The target is a YmaF family protein from Heliobacterium mobile, possibly a single domain of it.

Target sequence (residues cited without a prefix): MSMLHTHRFSFLTNRAKNHRHRMSGFTTYKADVPGHRHVFFGSTTLSLDHVHFFTNVTGPPVRVRGGEHFHRMRGRTSFILGHSHAYNGRSQLDRDLPTIR

Starting antibody Fv (heavy chain H:, light chain L:, each numbered sequentially): VH: QVQLVQSGAEVKKPGASVKVSCKASGYTSDYDFISWVRQAPGQGIEWMGWIFLDDGQKNYAQKVQGRVTMTTDRSTSTAYMDLRSLRSDDTAVYYCARGRIVEERGHAYFDAMDVWGQGTTVTVSS VL: DVVMTQSPLSLPVTLGQPASISCRSSQSLLHSNGNSLLNWFQQRPGQSPRRLIYKASSRASGVPDRFSGSGSGTDFTLKISRVEAEDVGFYYCMQDLTPIFTFGGGTKVEIK

A model of the two together, with the target as the first chain:
Amino acid sequence: MSMLHTHRFSFLTNRAKNHRHRMSGFTTYKADVPGHRHVFFGSTTLSLDHVHFFTNVTGPPVRVRGGEHFHRMRGRTSFILGHSHAYNGRSQLDRDLPTIR
Amino acid sequence: QVQLVQSGAEVKKPGASVKVSCKASGYTSDYDFISWVRQAPGQGIEWMGWIFLDDGQKNYAQKVQGRVTMTTDRSTSTAYMDLRSLRSDDTAVYYCARGRIVEERGHAYFDAMDVWGQGTTVTVSS
Amino acid sequence: DVVMTQSPLSLPVTLGQPASISCRSSQSLLHSNGNSLLNWFQQRPGQSPRRLIYKASSRASGVPDRFSGSGSGTDFTLKISRVEAEDVGFYYCMQDLTPIFTFGGGTKVEIK
Repeated sequence: MSMLHTHRFSFLTNRAKNHRHRMSGFTTYKADVPGHRHVFFGSTTLSLDHVHFFTNVTGPPVRVRGGEHFHRMRGRTSFILGHSHAYNGRSQLDRDLPTIR
Repeated sequence: QVQLVQSGAEVKKPGASVKVSCKASGYTSDYDFISWVRQAPGQGIEWMGWIFLDDGQKNYAQKVQGRVTMTTDRSTSTAYMDLRSLRSDDTAVYYCARGRIVEERGHAYFDAMDVWGQGTTVTVSS
Repeated sequence: DVVMTQSPLSLPVTLGQPASISCRSSQSLLHSNGNSLLNWFQQRPGQSPRRLIYKASSRASGVPDRFSGSGSGTDFTLKISRVEAEDVGFYYCMQDLTPIFTFGGGTKVEIK
């Protein structure tokens, strides 16, 4: 069994309707194989008396020096109160959290 | 074609625990998850939580948080729901249902409960 | 949690006539892809639920075309164009927009 890893993420959405929300959490666990991707989901922070929901799949691993990696996280939130927010962030590195079996 | 087969009926006393299994057969993917719901006699459907089959990441309903543990066995494509400290109002038919994360046109979303297990009757009586 | 409210709770129907069931959510179910993530399930007496409709209006495989779903945002309707005897049972709406899935209270369809 390959060791499974997760990524923490925390970043802001774009500004829409003159506000932003923070998206944060942990991805699903995956083995570090070529081309792997993680699922991420949750609710944003409260801003202007509402939240948005998000569910998406990361991009493939982006390797950095030393063999660690992160993933691009791009998409749009759910549509609430007549708008949604785009986001274009990235996860933290895989080494920032322990693996599991 | 995915099929879900659940373990058989259980009769338990108050204070005991029950563990229901749900075996998925046929094609599954990295983005498949199993939801657990229950239905008390003459009542509606109550969602209890879900678990991803591949990595075991899970989300529980608040009402059962602290009493439920959901697990998977990746080698057999089986999900488990363990409910502890049983009470008589836990008497219900327990169902598993398959869901997926669907990816289309640069979006992804939950597509929950497209395939259901046959149900497992759990009776809690003194 | 998103609260789902169904009406009516009981729907006596006449064979061959249309039937309509309403579902309302406490907040919009509209996804950024333009779909409302609302499902309808049928549960015949003694059986597991089966999905009839997903994404508010898409009919699941094997579901007769007499079943149709409509609505967007917060208000949704399941219609049966001509009720058949086999349509007796309970019907539930359910949202899967959020990671906490929630069901409506159900509607009992019975032949009068």

All structures and outcomes described here are computed predictions about the binding interface, not measurements.

## Trial 1: H:F52L

The CDR-H2 mutation H:F52L leaves predicted binding about the same and is not kept. Phenylalanine rests against T28 and F41, whereas leucine only grazes T28. The salt bridge from H:E103 to R37 also disappears, and small new contacts with T27 and T55 may compensate.

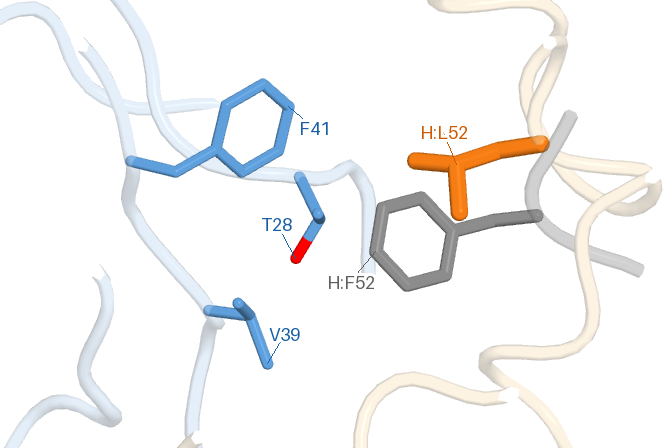
H:F52L near T28, V39 and F41, with the old side chain gray, the new one orange and target residues blue. The close-ups each come from a single predicted structure, whose polar contacts are dashed; only those that persist from model to model count as bonds in the text.

## Trial 2: H:I101L, H:F110S, L:L30T

With H:I101L and H:F110S in CDR-H3 and L:L30T in CDR-L1, the antibody is predicted to bind far worse. No reliable pose emerges. The original residues cover V39, F41, T55 and F79, so replacing two large hydrophobic side chains with small polar ones plausibly removes needed packing.

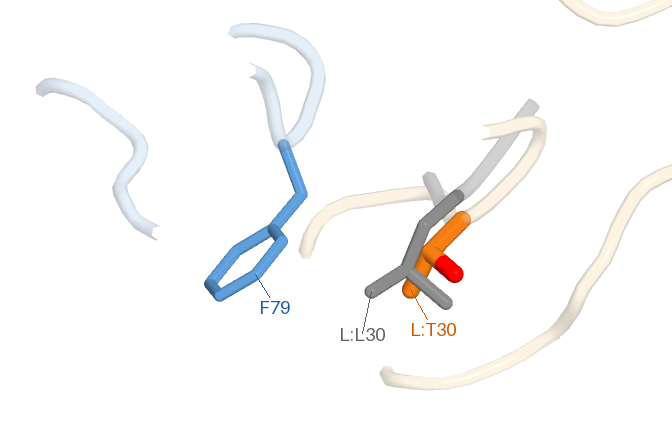
L:L30T beside F79.

## Trial 3: H:Y31G, L:L30F, L:S32G

Combining H:Y31G in CDR-H1 with L:L30F and L:S32G makes little predicted difference, and the working design stands. Glycine gives up the tyrosine's packing on K30 and V39, and L:G32 only brushes R76. L:F30 preserves the leucine's packing and backbone hydrogen bond with F79. New hydrogen bonds to T55 and N56 may offset the losses.

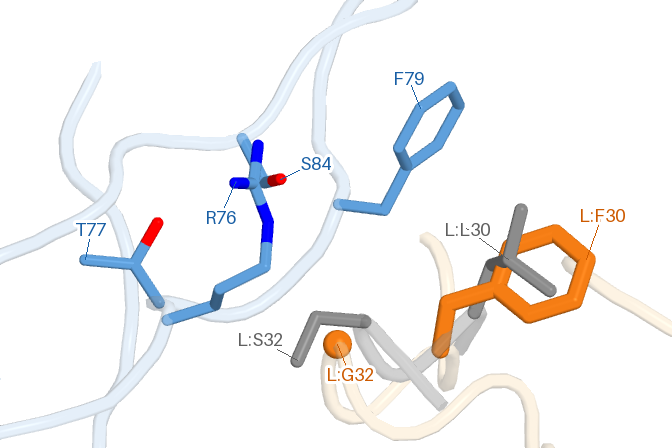
L:S32G and L:L30F with R76, T77, F79 and S84.

## Trial 4: L:S28G

L:S28G, in CDR-L1, is predicted to be harmless but brings no gain and is set aside. Both residues lie at the fringe of F79, suggesting that the serine side chain contributes little here.

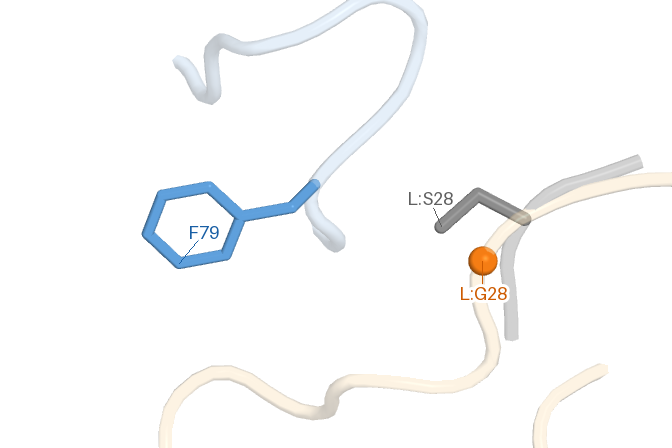
L:S28G next to F79.

## Trial 5: H:E103D, H:A108E, L:S32N

The CDR-H3 mutations H:E103D and H:A108E, together with L:S32N, are expected to reduce affinity sharply. The model cannot place this variant with confidence. A shorter aspartate might fail to reach R37, glutamate might crowd N56 where alanine fits, and asparagine could disturb the contact with R76.

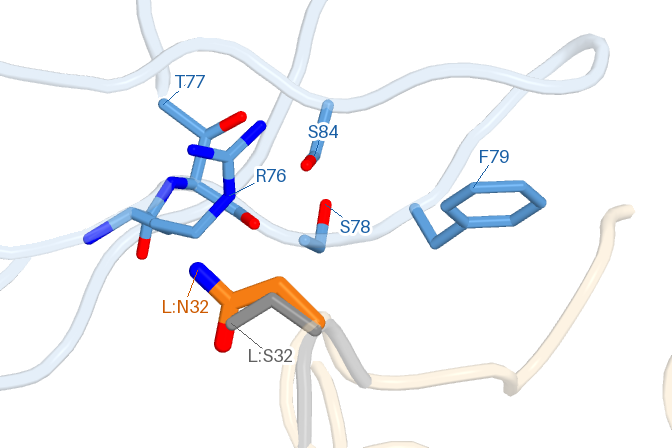
L:S32N, laid onto the earlier design's pose, with R76, T77, S78 and F79.

## Trial 6: H:F52I, H:D55I, H:A108P

A variant carrying H:F52I and H:D55I in CDR-H2, plus H:A108P, is much less likely to bind, by the model. Its pose is unresolved. Isoleucine cannot reproduce the aspartate's hydrogen bond to the Y29 backbone, and proline may distort CDR-H3 beside N56, but the cause cannot be isolated.

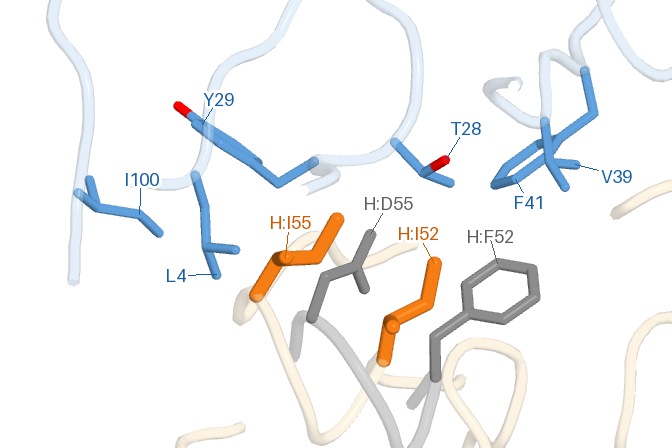
H:D55I and H:F52I with T28, Y29, V39 and F41.

## Trial 7: H:F110V, L:L30F, L:L97I

Together, H:F110V, L:L30F and the CDR-L3 mutation L:L97I are predicted to bind more weakly. Valine retains T55 but loses F41, and isoleucine loosens the contact with S78. Because L:F30 keeps its hold on F79, as in trial 3, those two losses are the likelier explanation.

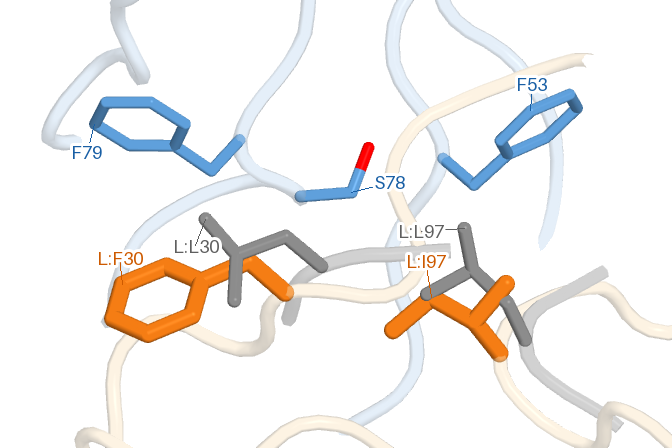
L:L30F and L:L97I with F53, S78 and F79.

## Trial 8: L:H31D

L:H31D, in CDR-L1, is expected to enhance affinity greatly, and the variant becomes the working design. Histidine and aspartate both make only glancing contact near F79, while a distant backbone hydrogen bond appears between H:G106 and N56. These contacts hardly explain so large an effect. A negative charge may suit the arginine-rich target, although this aspartate forms no salt bridge.

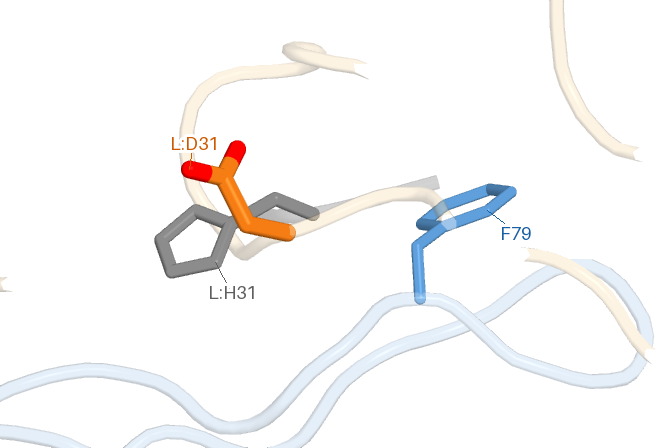
L:H31D near F79.

## Trial 9: H:Y31F, H:D55Y, H:Q57T

With H:Y31F in CDR-H1 and H:D55Y and H:Q57T in CDR-H2, the antibody is predicted to bind better, and all three are carried forward. H:F31 keeps V39 and exchanges K30 for the hydrophobic V57. H:Y55 gives up the hydrogen bond to the Y29 backbone but spreads across L4, Y29, K30 and A31. H:T57 supplies that bond instead while staying against T28, and H:H107 settles onto G75 and R76. Broader packing may account for the gain.

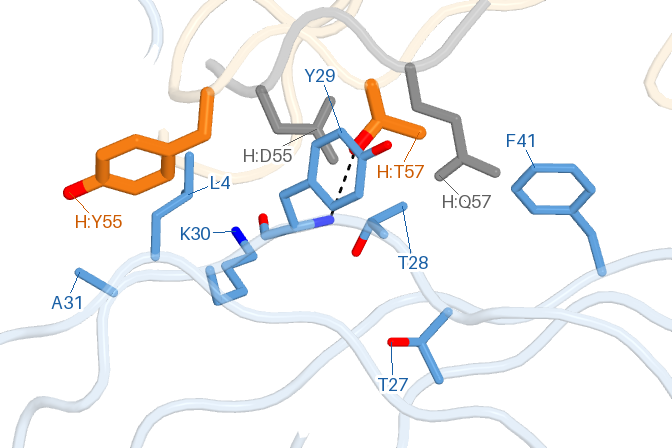
H:D55Y and H:Q57T with L4, T28, Y29, K30 and A31.

## Trial 10: H:Y55Q, H:T57E, H:F110P

The combination of H:Y55Q, H:T57E and H:F110P is predicted to be very harmful. Glutamine loses K30 and A31, while glutamate preserves the threonine's contacts. Proline, like valine earlier, touches T55 but not F41, again suggesting that an aromatic ring matters there. It may also strain the loop.

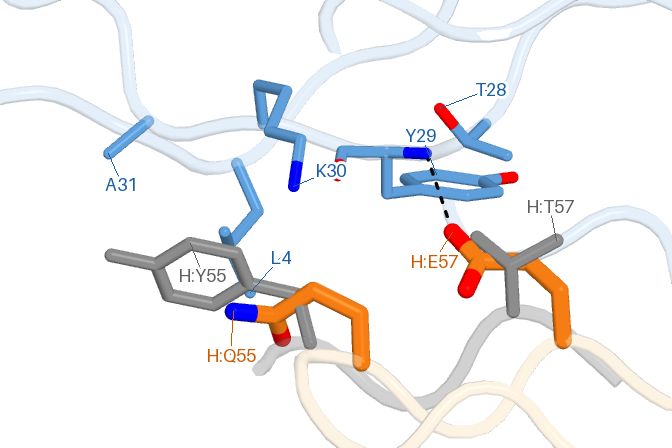
H:Y55Q and H:T57E with L4, T28, Y29 and K30.

## Trial 11: H:Y55I, H:I101L, H:H107Q

Introducing H:Y55I with H:I101L and H:H107Q in CDR-H3 yields a variant predicted to bind worse. Isoleucine contacts T28 and Y29 with neither the tyrosine's reach nor a hydrogen bond. Leucine still meets V39, and glutamine trades packing on R76 for a bond to its backbone. The contacts identify no clear cause.

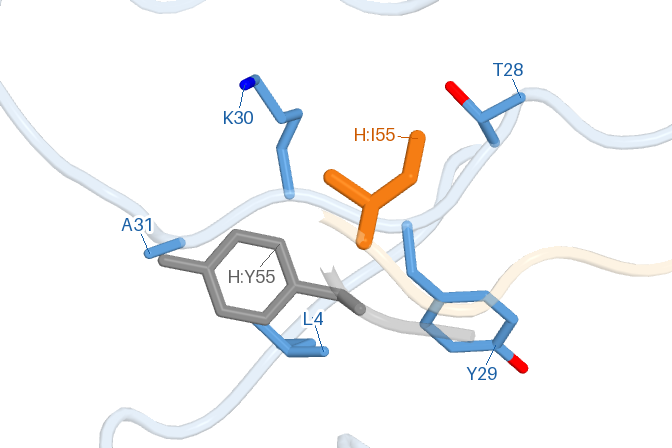
H:Y55I with L4, T28, Y29, K30 and A31.

## Trial 12: H:Y55D, H:H107N, L:S32G

H:Y55D, H:H107N and L:S32G give a variant predicted to bind more tightly, which becomes the working design. The restored aspartate takes back the Y29 backbone bond from H:T57, so the tyrosine's broad packing appears dispensable. H:N107 leaves G75 but hydrogen bonds to both N56 and the R76 backbone, its short amide linking two target strands. L:G32 exchanges packing on R76 for a backbone bond with T77, and the H:A108 backbone bonds to N56. This polar network probably helps, though no mutation can be credited alone.

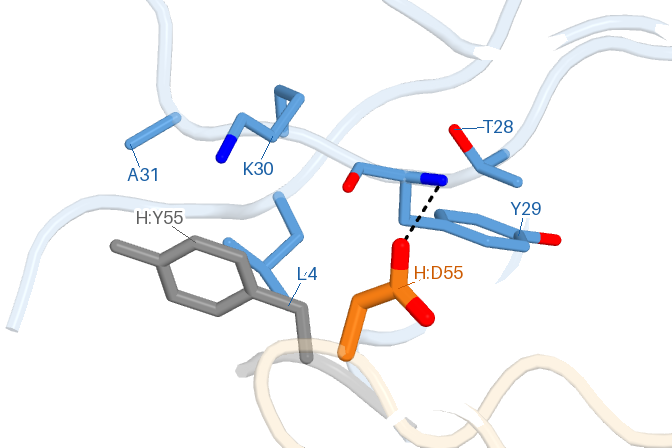
H:Y55D with L4, T28, Y29, K30 and A31.

## Trial 13: H:D55S, H:T57S, H:A108Y

Affinity is expected to fall with H:D55S, H:T57S and H:A108Y. The Y29 backbone bond passes from H:55 to H:57. The tyrosine reaches R37 and V57, but H:E103 loses both, and the backbone bonds from H:108 and H:G106 to N56 vanish. The bulky ring appears to displace its neighbors.

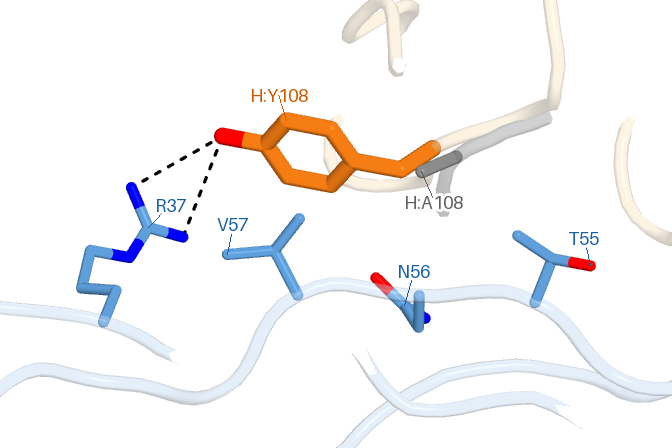
H:A108Y with R37, T55, N56 and V57.

## Trial 14: H:F31I, H:D54V, H:G106R

H:F31I, H:D54V and H:G106R, one in each heavy-chain CDR, are predicted to be roughly neutral and are not adopted. Isoleucine abandons K30, V39 and V57, valine removes a salt bridge to K30, and L:G32 loses its bond with T77. Arginine keeps the backbone bond to N56, which needs no particular side chain. H:T57 gains F41, but the contacts do not explain why the losses cost so little.

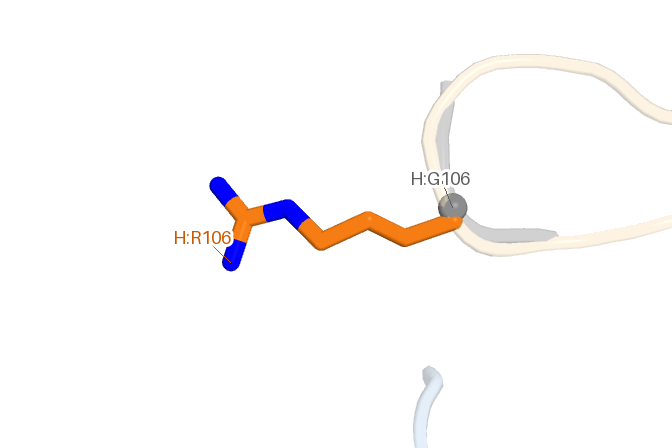
H:G106R, with no target residue close enough to be drawn.

## Trial 15: H:A108T, H:Y109Q, L:Q27Y

Mutating CDR-H3 with H:A108T and H:Y109Q, and CDR-L1 with L:Q27Y, is predicted to weaken binding greatly. Threonine bonds to the T55 and N56 backbones and L:Y27 packs against F53, while glutamine loses a marginal contact with T55. Threonine also takes over V57 from H:F31 and H:E103. Crowding at H:108 would fit the earlier trials, but the contacts leave the size of the drop unexplained.

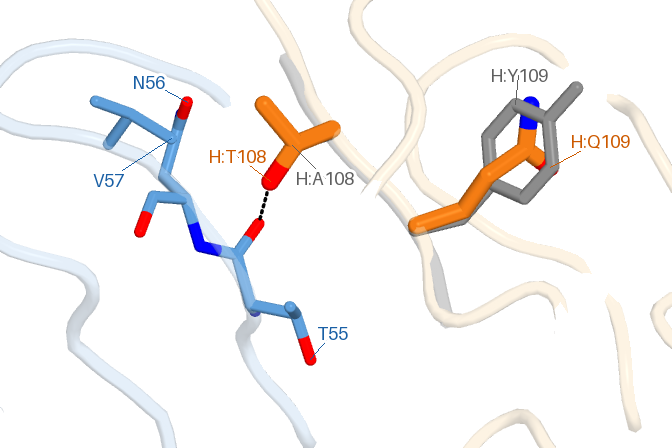
H:A108T and H:Y109Q with T55, N56 and V57.

## Trial 16: L:G32F

On its own, L:G32F is predicted to be harmful. The ring packs against R76, but the backbone bond with T77 is lost, as is the contact of L:L97 with S78. A small residue probably lets CDR-L1 lie closer to this target loop.

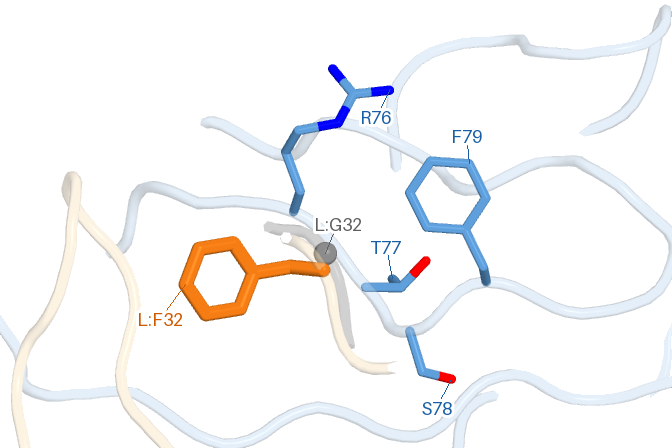
L:G32F with R76, T77, S78 and F79.

## Trial 17: H:I101T, L:D31G, L:L97Y

With H:I101T, L:D31G and L:L97Y, the antibody is less likely to bind, by the model. Threonine still touches V39, and tyrosine adds packing on F53 and a hydrogen bond to S78. However, L:S28 and L:G32 lose their bonds to the F79 and T77 backbones. Given trial 8, removing the aspartate is a plausible cause, perhaps because it helps position CDR-L1.

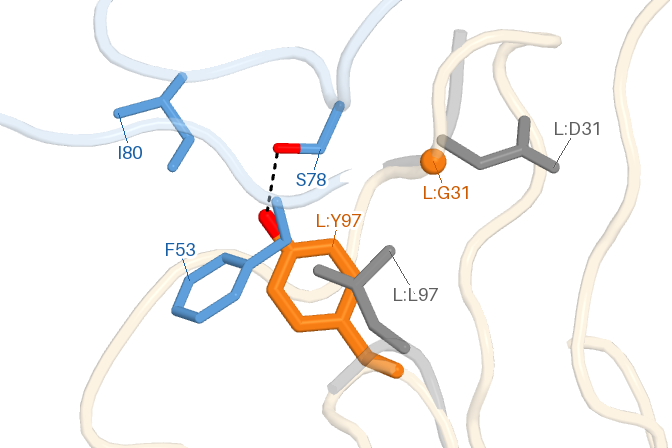
L:L97Y and L:D31G with F53, S78 and I80.

## What the predictions favor

The best design is that of trial 12, which carries H:Y31F, H:Q57T, H:H107N, L:H31D and L:S32G and is predicted to bind far better than the starting antibody.

Final sequence: VH: QVQLVQSGAEVKKPGASVKVSCKASGYTSDFDFISWVRQAPGQGIEWMGWIFLDDGTKNYAQKVQGRVTMTTDRSTSTAYMDLRSLRSDDTAVYYCARGRIVEERGNAYFDAMDVWGQGTTVTVSS VL: DVVMTQSPLSLPVTLGQPASISCRSSQSLLDGNGNSLLNWFQQRPGQSPRRLIYKASSRASGVPDRFSGSGSGTDFTLKISRVEAEDVGFYYCMQDLTPIFTFGGGTKVEIK

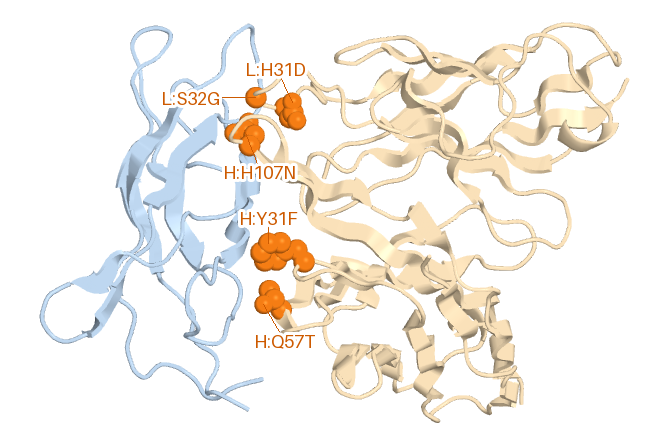
The final complex, with the target pale blue, the binder pale orange and side chains that differ from the start as orange spheres.

The predictions favor hydrophobic cover for the target's strands. H:W50, H:F110 and L:P99 surround F41, H:I101 and H:F52 meet V39, and L:T98 rests on F53. Every replacement of H:F110 or H:I101 accompanies weaker predicted binding, though always alongside other mutations. H:31 and H:52 seem more tolerant.

Around this core, the model prefers compact residues and hydrogen bonds: aspartate at H:55 for the Y29 backbone, asparagine at H:107 for N56 and R76, and alanine at H:108 beside N56, with glutamate at H:103 facing R37. Along T77 to F79, it favors a hydrophobic L:30, glycine at L:32 and aspartate at L:31, the one mutation predicted to give a large gain on its own.

The predictions argue against adding bulk at H:108 or L:32 and against removing the ring at H:110. Extra contacts at one residue often come at the cost of those its neighbors already make.